# Exploring a nanobody's interface with a RidA family protein

The starting design is a nanobody that sits against a largely helical, acidic patch of its target, a RidA family protein. All structures and binding outcomes here are computed, not measured.

Target sequence: MKKSIVPEEFRHYFSDWHFSPVIEADGTVYLSGVTAARKDKPISKHPEEQFHDAFYKLGVYLKAAGLDYENIVEMTTFHIDLKKHIDVFSKVKDEYVKAPYPAWSAIGVAEFIPENALVEMRIVAKR

Starting nanobody: QVQLQESGGGLVQPGGSLRLSCAASGTIVSKRYMGWYRQAPGKERELVASISSKGDTSYAESVEGRFTISRDNVKNTLYLQMNSLKPEDTAMYYCRDFHTNSWGQGTQVTVSS

The two are predicted to dock like this:
């Protein structure tokens, strides 16, 4: 009943880490957590740049499912140093996510697996 | 398809000025988050200036007060005005459209006496 969608650039998540970047079930699309991590490229230590890179990657995942940012219905974002970075993150988010806005929760966390990651986004989208 | 082409680089003496241009097609500069990067030989590419879709600007500390990012909606062009240039500003300069992750080919700026 579920369909795995694996963008070519991120095939290693499926093959080596054993998770699907994107799963569709009954018209609902679930994304695995999105950081700015790219294969063999360091994550930018500059928060504004990193957040743009993360949203670009989010766009790649959505496009692989035939969707765009406007299809997002729920965002949960996990942040290192949340209060320090949330204003910059919010400004970057506004460049991609427009009204009507998805449900959004922003939560502070201690660490992520990718080095230098400041944000991870858990996204649910709908056709 | 987004195409970005930088121009306006060159050789200049310390303390001099240059204005870089980034002519865009396939995107509307006034509606995009845009930025200027530079890369000196042997160094990582760094963001030096950015401008949001709303016109808010941001600068790296090393260039703040000396560089100004701007755009011309009629010409669909992004600019970097570079004043009080220093030898440390010597680099290849690139413009970027963040939304599409599109880059130009770059323009060389060389500051030496």
């Amino acid at each position: 009943m579920k369909k795995s969608i694996v963008p070519e650039e991120f095939r290693h998540y499926f093959s080596d880490w054993h998770f699907s970047p994107v799963i569709e079930a009954d018209g609902t699309v679930y994304l695995s957590g999105v950081t700015a991590a790219r294969k063999d490229k360091p994550i930018s230590k500059h928060p504004e740049e990193q957040f743009h890179d993360a949203f670009y990657k989010l766009g790649v995942y959505l496009k692989a499912a035939g969707l765009d940012y406007e299809n997002i219905v729920e965002m949960t974002t996990f942040h290192i140093d949340l209060k320090k970075h949330i204003d910059v993150f919010s400004k970057v988010k506004d460049e991609y996510v427009k009204a009507p806005y998805p449900a959004w929760s922003a939560i502070g966390v201690a660490e992520f697996i990718p080095e230098n990651a400041l944000v991870e986004m858990r996204i649910v989208a709908k056709r | 398809q987004v195409q970005l082409q930088e121009s306006g680089g060159g050789l200049v003496q310390p303390g001099g000025s240059l204005r870089l241009s980034c002519a865009a097609s396939g995107t509307i500069v006034s509606k995009r988050y845009m930025g200027w990067y530079r890369q000196a030989p042997g160094k990582e590419r760094e963001l030096v200036a950015s401008i949001s879709s709303k016109g808010d600007t941001s600068y790296a500390e090393s260039v703040e007060g000396r560089f100004t990012i701007s755009r011309d909606n009629v010409k669909n062009t992004l600019y970097l005005q570079m004043n009080s240039l220093k030898p440390e500003d010597t680099a290849m300069y690139y413009c970027r459209d963040f939304h599409t992750n599109s880059w130009g080919q770059g323009t060389q700026v060389t500051v030496s006496s």

Numbering is sequential along each chain. Residues belong to the nanobody unless marked as the target's.

Tyr33 in CDR1 hydrogen-bonds to target Glu48 and rests against target His52 and Glu95. Framework Tyr37 hydrogen-bonds to target Glu49, and Ser53 in CDR2 to target Glu95. In CDR3, Arg96 forms salt bridges with target Glu49 and Asp53, while Phe98, His99 and Asn101 lie against target His52, Tyr96 and Tyr56, respectively.

Each mutant is made from, and compared with, the best design so far, called the parent.

## N101D

What happens when Asn101, which leans on target Tyr56, becomes aspartate?

Predicted affinity rises, and this mutant becomes the parent. Asp101 keeps the tyrosine contact and adds a salt bridge to target Arg38, which probably outweighs the loss of Arg96's bridge to target Glu49.

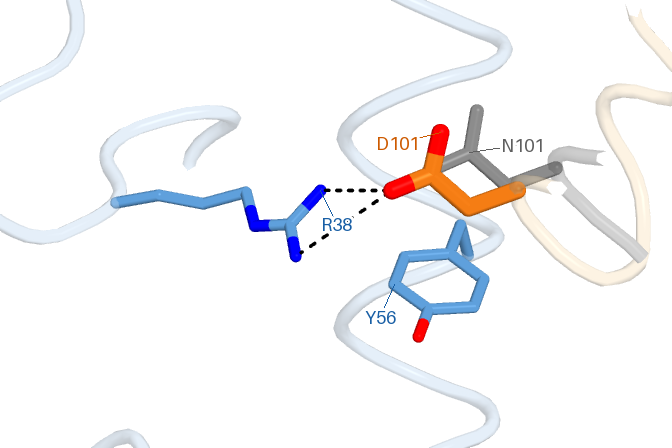
N101D beside target Arg38 and Tyr56, with the old side chain gray, the new one orange and target residues blue. In every panel, a dashed line is a polar contact in that particular model; the text counts only contacts that most of the models share.

## F98Y

Phe98 rests against target His52, so what does adding a hydroxyl do?

The swap is expected to hurt and is dropped. Tyr98 still meets the histidine, but Tyr33 stops packing against target Glu48, suggesting that the hydroxyl disturbs the neighboring fit.

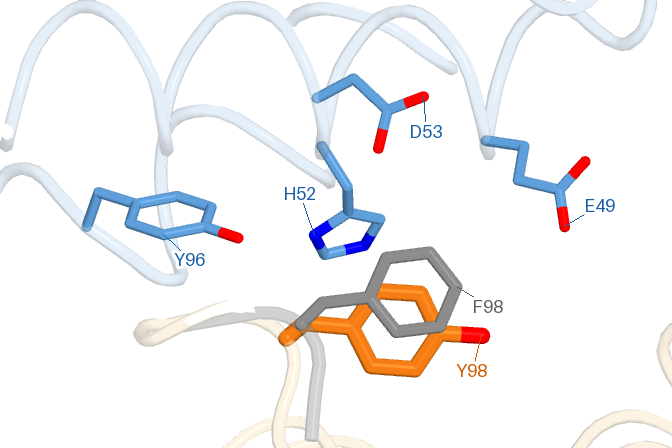
F98Y among target Glu49, His52, Asp53 and Tyr96.

## S52K and S58G

In CDR2, Ser52 grazes target Glu95 and Ser58 grazes target Glu48. What if they become lysine and glycine?

Predicted affinity falls sharply, so the parent stays. The mutant cannot be placed reliably on the target, leaving no contacts to explain the loss.

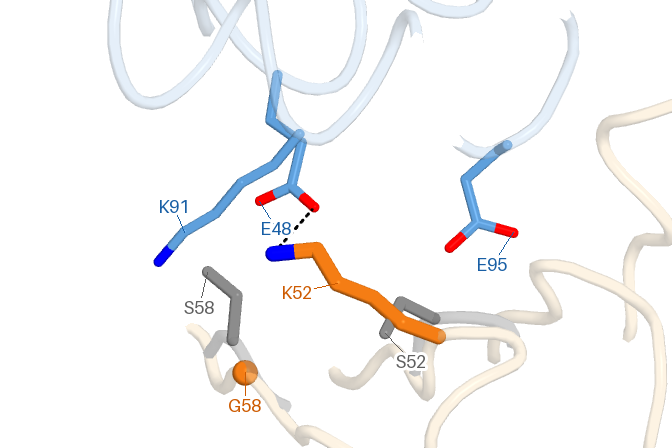
S52K and S58G near target Glu48, Lys91 and Glu95.

## H99P

How does proline fare in place of His99, which lies against target Tyr96?

Predicted affinity decreases, and histidine stays. Pro99 only brushes target Tyr56 and Tyr96, so lost packing is a likely cause.

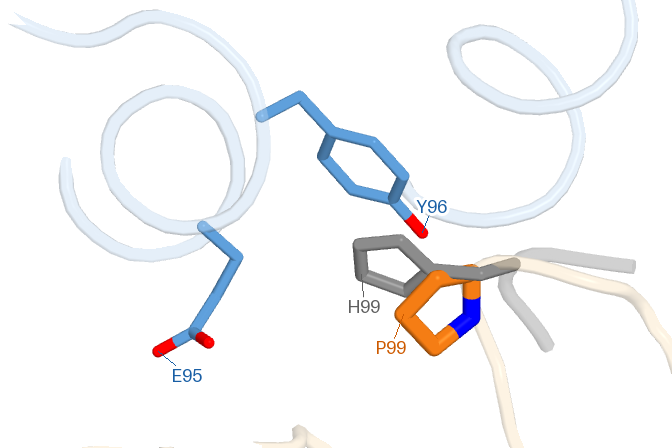
H99P near target Glu95 and Tyr96.

## Y33G and T100S

Tyr33 lies against target Glu48 and His52, while Thr100 in CDR3 skims target Tyr56. What comes of shrinking them to glycine and serine?

The pair is expected to help, and both swaps are carried forward. The Gly33 backbone hydrogen-bonds to target Glu95, and Ser100 still skims the tyrosine. Ser50 gains a hydrogen bond to target Glu48, and Arg96 regains its bridge to target Glu49. Removing the ring may let the nanobody settle better, though neither swap is tested alone.

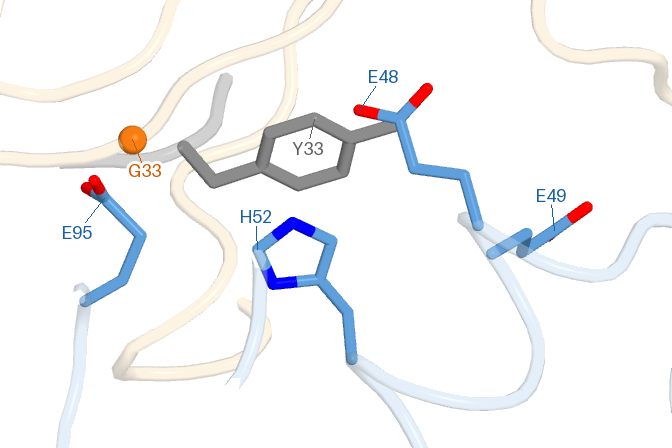
Y33G among target Glu48, Glu49, His52 and Glu95.

## S53K and D101N

Ser53 hydrogen-bonds to target Glu95 through backbone and side chain, and Asp101 pairs with target Arg38. How do lysine and asparagine compare?

Predicted affinity falls steeply, and neither is kept. No dependable pose emerges, but giving up both the hydroxyl and the negative charge plausibly removes useful anchors.

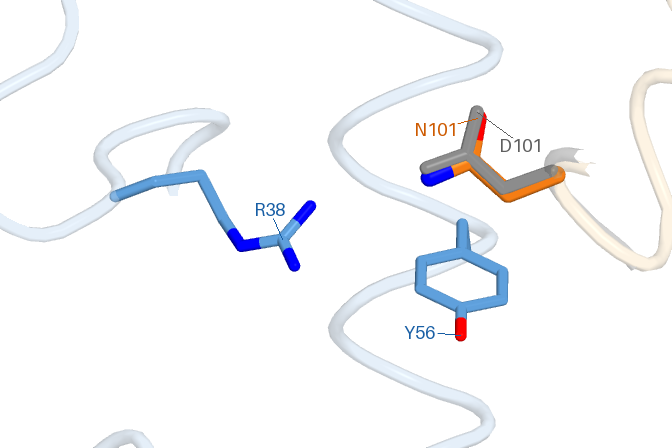
D101N beside target Arg38 and Tyr56.

## S50W and S58H

In CDR2, Ser50 hydrogen-bonds to target Glu48, which Ser58 just reaches. What do tryptophan and histidine do here?

Together they are expected to hurt badly, so both serines remain. Trp50 keeps the hydrogen bond and presses against target Glu48, His52 and Val92, while His58 meets target Lys91. Despite further gains elsewhere, Tyr37 and Arg96 lose their bonds to target Glu49, and His99 loses a contact the parent makes with target Tyr69. The added bulk may shift the nanobody off more valuable partners.

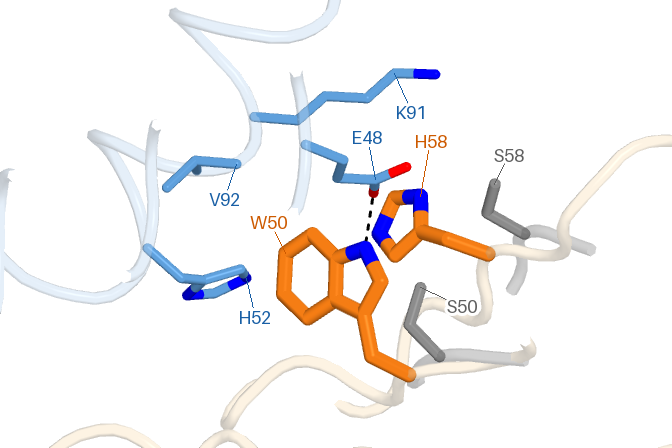
S50W and S58H among target Glu48, His52, Lys91 and Val92.

## K31R

Lys31 in CDR1 has no lasting contact with the target. What if it becomes arginine?

Predicted affinity is essentially unchanged, and the parent stays. Arg31 finds no steady partner either, which probably explains why.

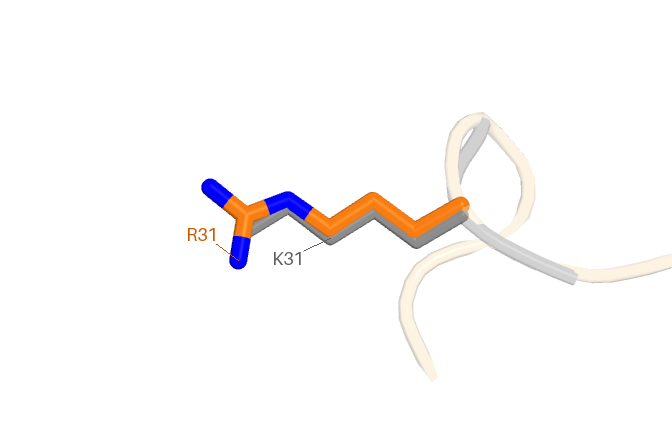
K31R, with no target residue close enough to draw.

## G33Y and F98L

Gly33 bonds to target Glu95 through its backbone, and Phe98 sits against target His52. What follows from tyrosine and leucine in their places?

Predicted affinity decreases greatly, and the mutant is set aside. Tyr33 hydrogen-bonds to target Glu48 while Ser50 loses that bond, and Leu98 contacts target Glu49 and His52. Tyrosine may displace the serine, and leucine lacks a flat ring to lay against histidine, but their effects cannot be separated.

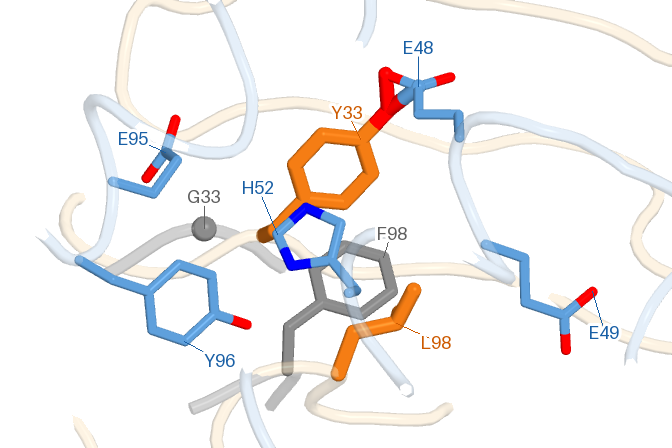
G33Y and F98L among target Glu48, Glu49, His52, Glu95 and Tyr96.

## G33H and D101V

What if histidine replaces Gly33, bonded to target Glu95, while valine replaces Asp101, paired with target Arg38?

A large fall in predicted affinity leaves the parent in place. The pose is uncertain, though valine cannot form the salt bridge and histidine may crowd position 33.

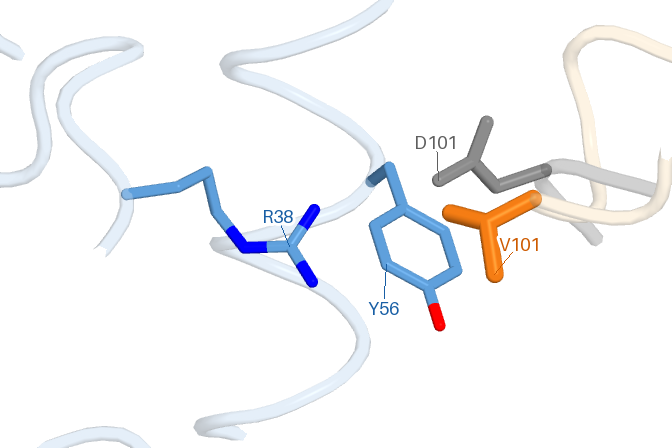
D101V laid onto the parent's pose, beside target Arg38 and Tyr56.

## F98H and S100W

Phe98 contacts target His52, and Ser100 lightly touches target Tyr56. How do histidine and tryptophan fare?

They are expected to hurt considerably and are discarded. Without a trustworthy pose, it is unclear whether the more polar ring, the added bulk or both are responsible.

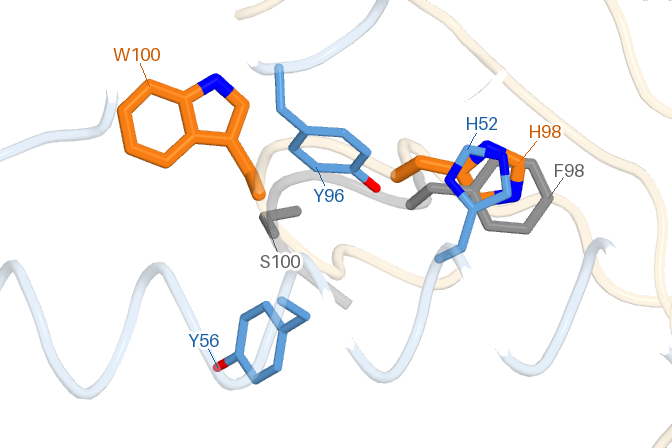
F98H and S100W near target His52, Tyr56 and Tyr96.

## H99L

His99 now nestles against target Tyr69 and Tyr96. What does leucine do there?

Predicted affinity falls sharply, so histidine remains. Leu99 touches both rings, but Tyr37 and Arg96 lose their bonds to target Glu49. Hydrophobic contact here seems insufficient to preserve the wider fit.

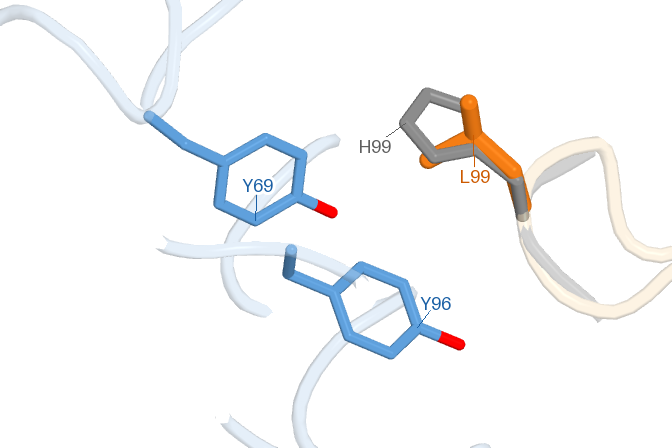
H99L beside target Tyr69 and Tyr96.

## S53W and F98Q

What happens when Ser53, bonded to target Glu95, becomes tryptophan, and Phe98, against target His52, becomes glutamine?

The decrease in predicted affinity is large, and the parent stands. No reliable pose is found, though losing the serine hydroxyl or the phenyl ring could each contribute.

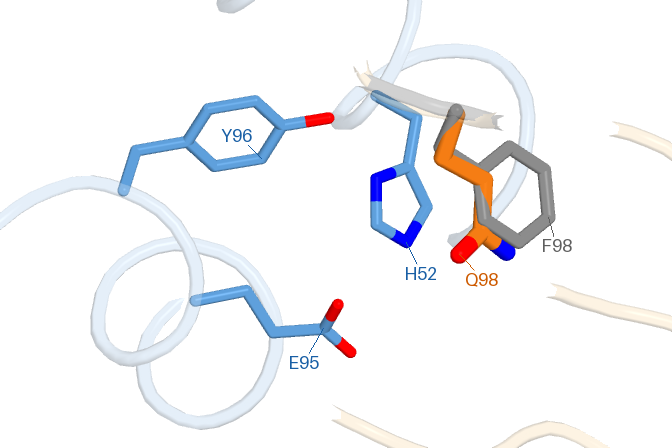
F98Q near target His52, Glu95 and Tyr96.

## S52D

Ser52 only grazes target Glu95, so how does aspartate compare?

It is expected to hurt greatly and is not kept. Asp52 presses against that glutamate, and Tyr37 loses its hydrogen bond to target Glu49. Repulsion between the adjacent negative charges is the likely cause.

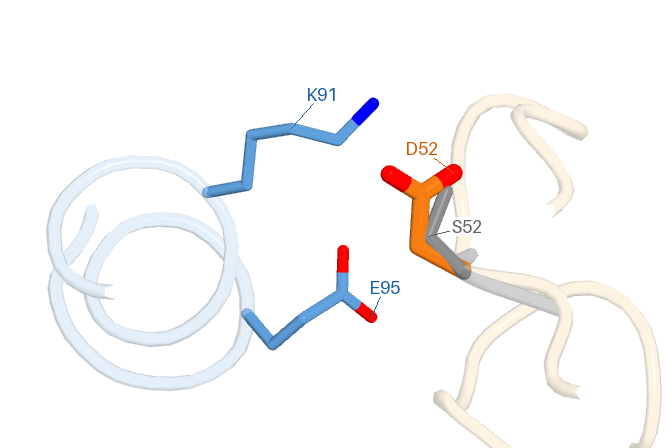
S52D near target Lys91 and Glu95.

## S52Y and F98I

What about tyrosine for Ser52, at the edge of target Glu95, with isoleucine for Phe98, against target His52?

Predicted affinity falls far below the parent's, and both swaps are dropped. The mutant has no convincing placement, so contacts cannot say which matters.

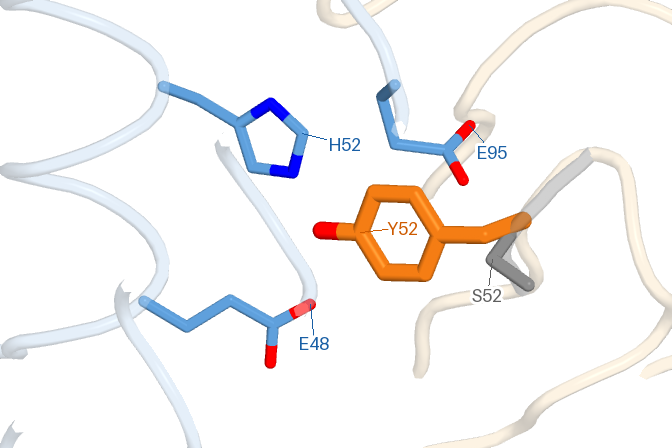
S52Y laid onto the parent's pose, near target Glu48, His52 and Glu95.

## F98Y alongside Gly33 and Ser100

Phe98 still rests on target His52. How does tyrosine fare in the current parent?

This time the swap is expected to hurt severely, and phenylalanine stays. Tyr98 keeps the histidine contact, but Tyr37 and Arg96 lose their bonds to target Glu49, and His99 leaves target Tyr69. Again, the hydroxyl appears to unsettle its surroundings.

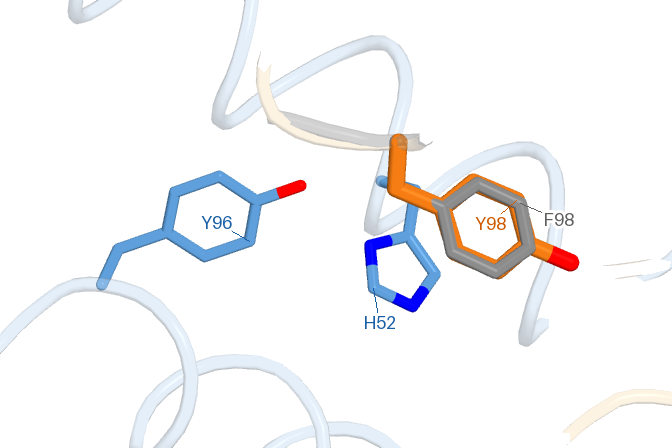
F98Y beside target His52 and Tyr96.

## D101S

Asp101 pairs with target Arg38 and leans on target Tyr56. What if it becomes serine?

Predicted affinity decreases, so aspartate is retained. Ser101 keeps the tyrosine contact without the salt bridge. Asparagine behaves similarly, which points to charge as aspartate's advantage.

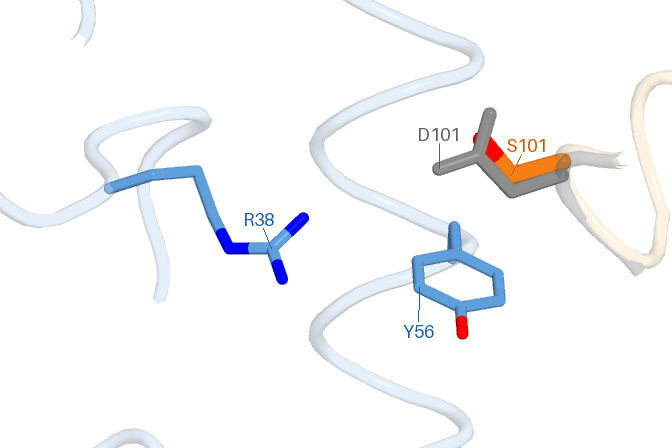
D101S beside target Arg38 and Tyr56.

## R32N and H99R

Arg32 in CDR1 brushes target Glu95, and His99 lies against target Tyr69 and Tyr96. What do asparagine and arginine do in their places?

Predicted affinity increases, making this mutant the parent. Asn32 remains a marginal contact, while Arg99 keeps both tyrosines and adds a salt bridge to target Asp68. That bridge is a plausible reason, although neither swap is isolated.

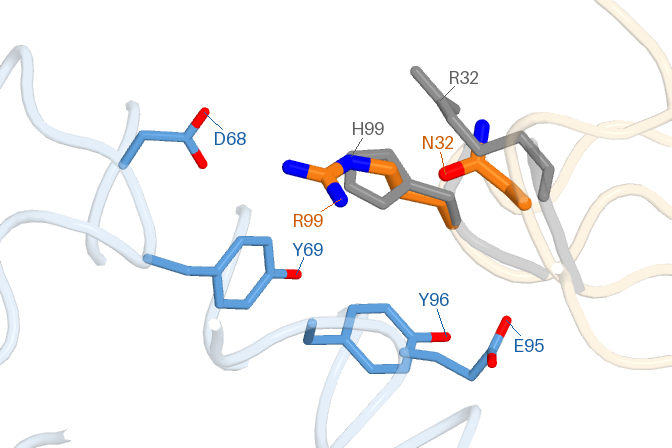
R32N and H99R with target Asp68, Tyr69, Glu95 and Tyr96.

## S52Y and R99G

Ser52 skims target Glu95, and Arg99 engages target Asp68, Tyr69 and Tyr96. How do tyrosine and glycine compare?

Predicted affinity falls steeply, and the parent is kept. The pose is unresolved, but glycine cannot supply arginine's side-chain contacts, and tyrosine may be too large for position 52.

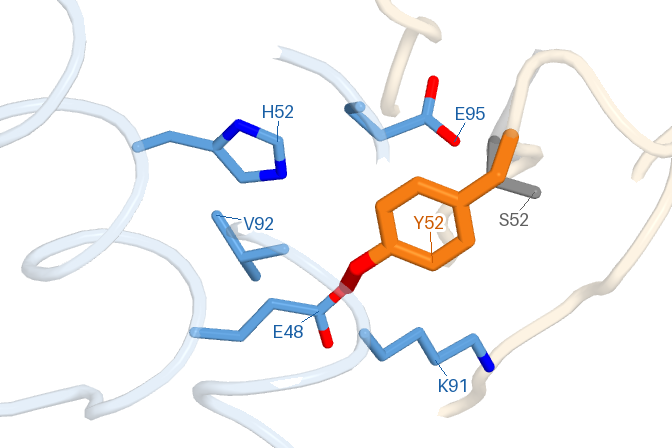
S52Y near target Glu48, His52, Lys91, Val92 and Glu95.

## The final design and what the target wants

The best design carries R32N, Y33G, H99R, T100S and N101D. Its predicted affinity is far above the starting design's, and its interface is modelled with confidence.

Final nanobody: QVQLQESGGGLVQPGGSLRLSCAASGTIVSKNGMGWYRQAPGKERELVASISSKGDTSYAESVEGRFTISRDNVKNTLYLQMNSLKPEDTAMYYCRDFRSDSWGQGTQVTVSS

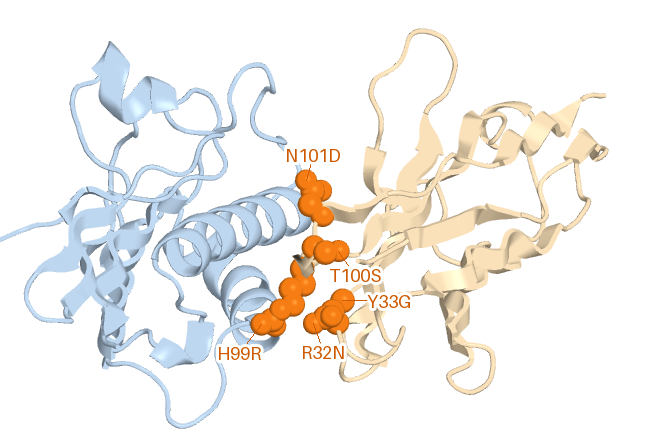
The final complex, with the target pale blue, the nanobody pale orange and side chains that differ from the start as orange spheres.

The predictions favor matched charges in CDR3: Arg96 for target Glu49 and Asp53, Arg99 for target Asp68, and Asp101 for target Arg38. The latter two also pack against target tyrosines. Against target His52, they favor the plain aromatic ring of Phe98.

They also favor small hydrogen-bonding residues in the other loops, with Gly33 and Ser53 meeting target Glu95 and Ser50 meeting target Glu48. Framework Tyr37 supplies a hydroxyl for target Glu49.

They disfavor an acid at position 52, a hydroxyl on the ring at 98, proline or leucine at 99, and a neutral residue at 101. Bulk at 33, 50, 52 and 53 also looks unfavorable, though that evidence comes only from paired swaps. Extra contacts are not expected to help when they cost the bonds to target Glu49.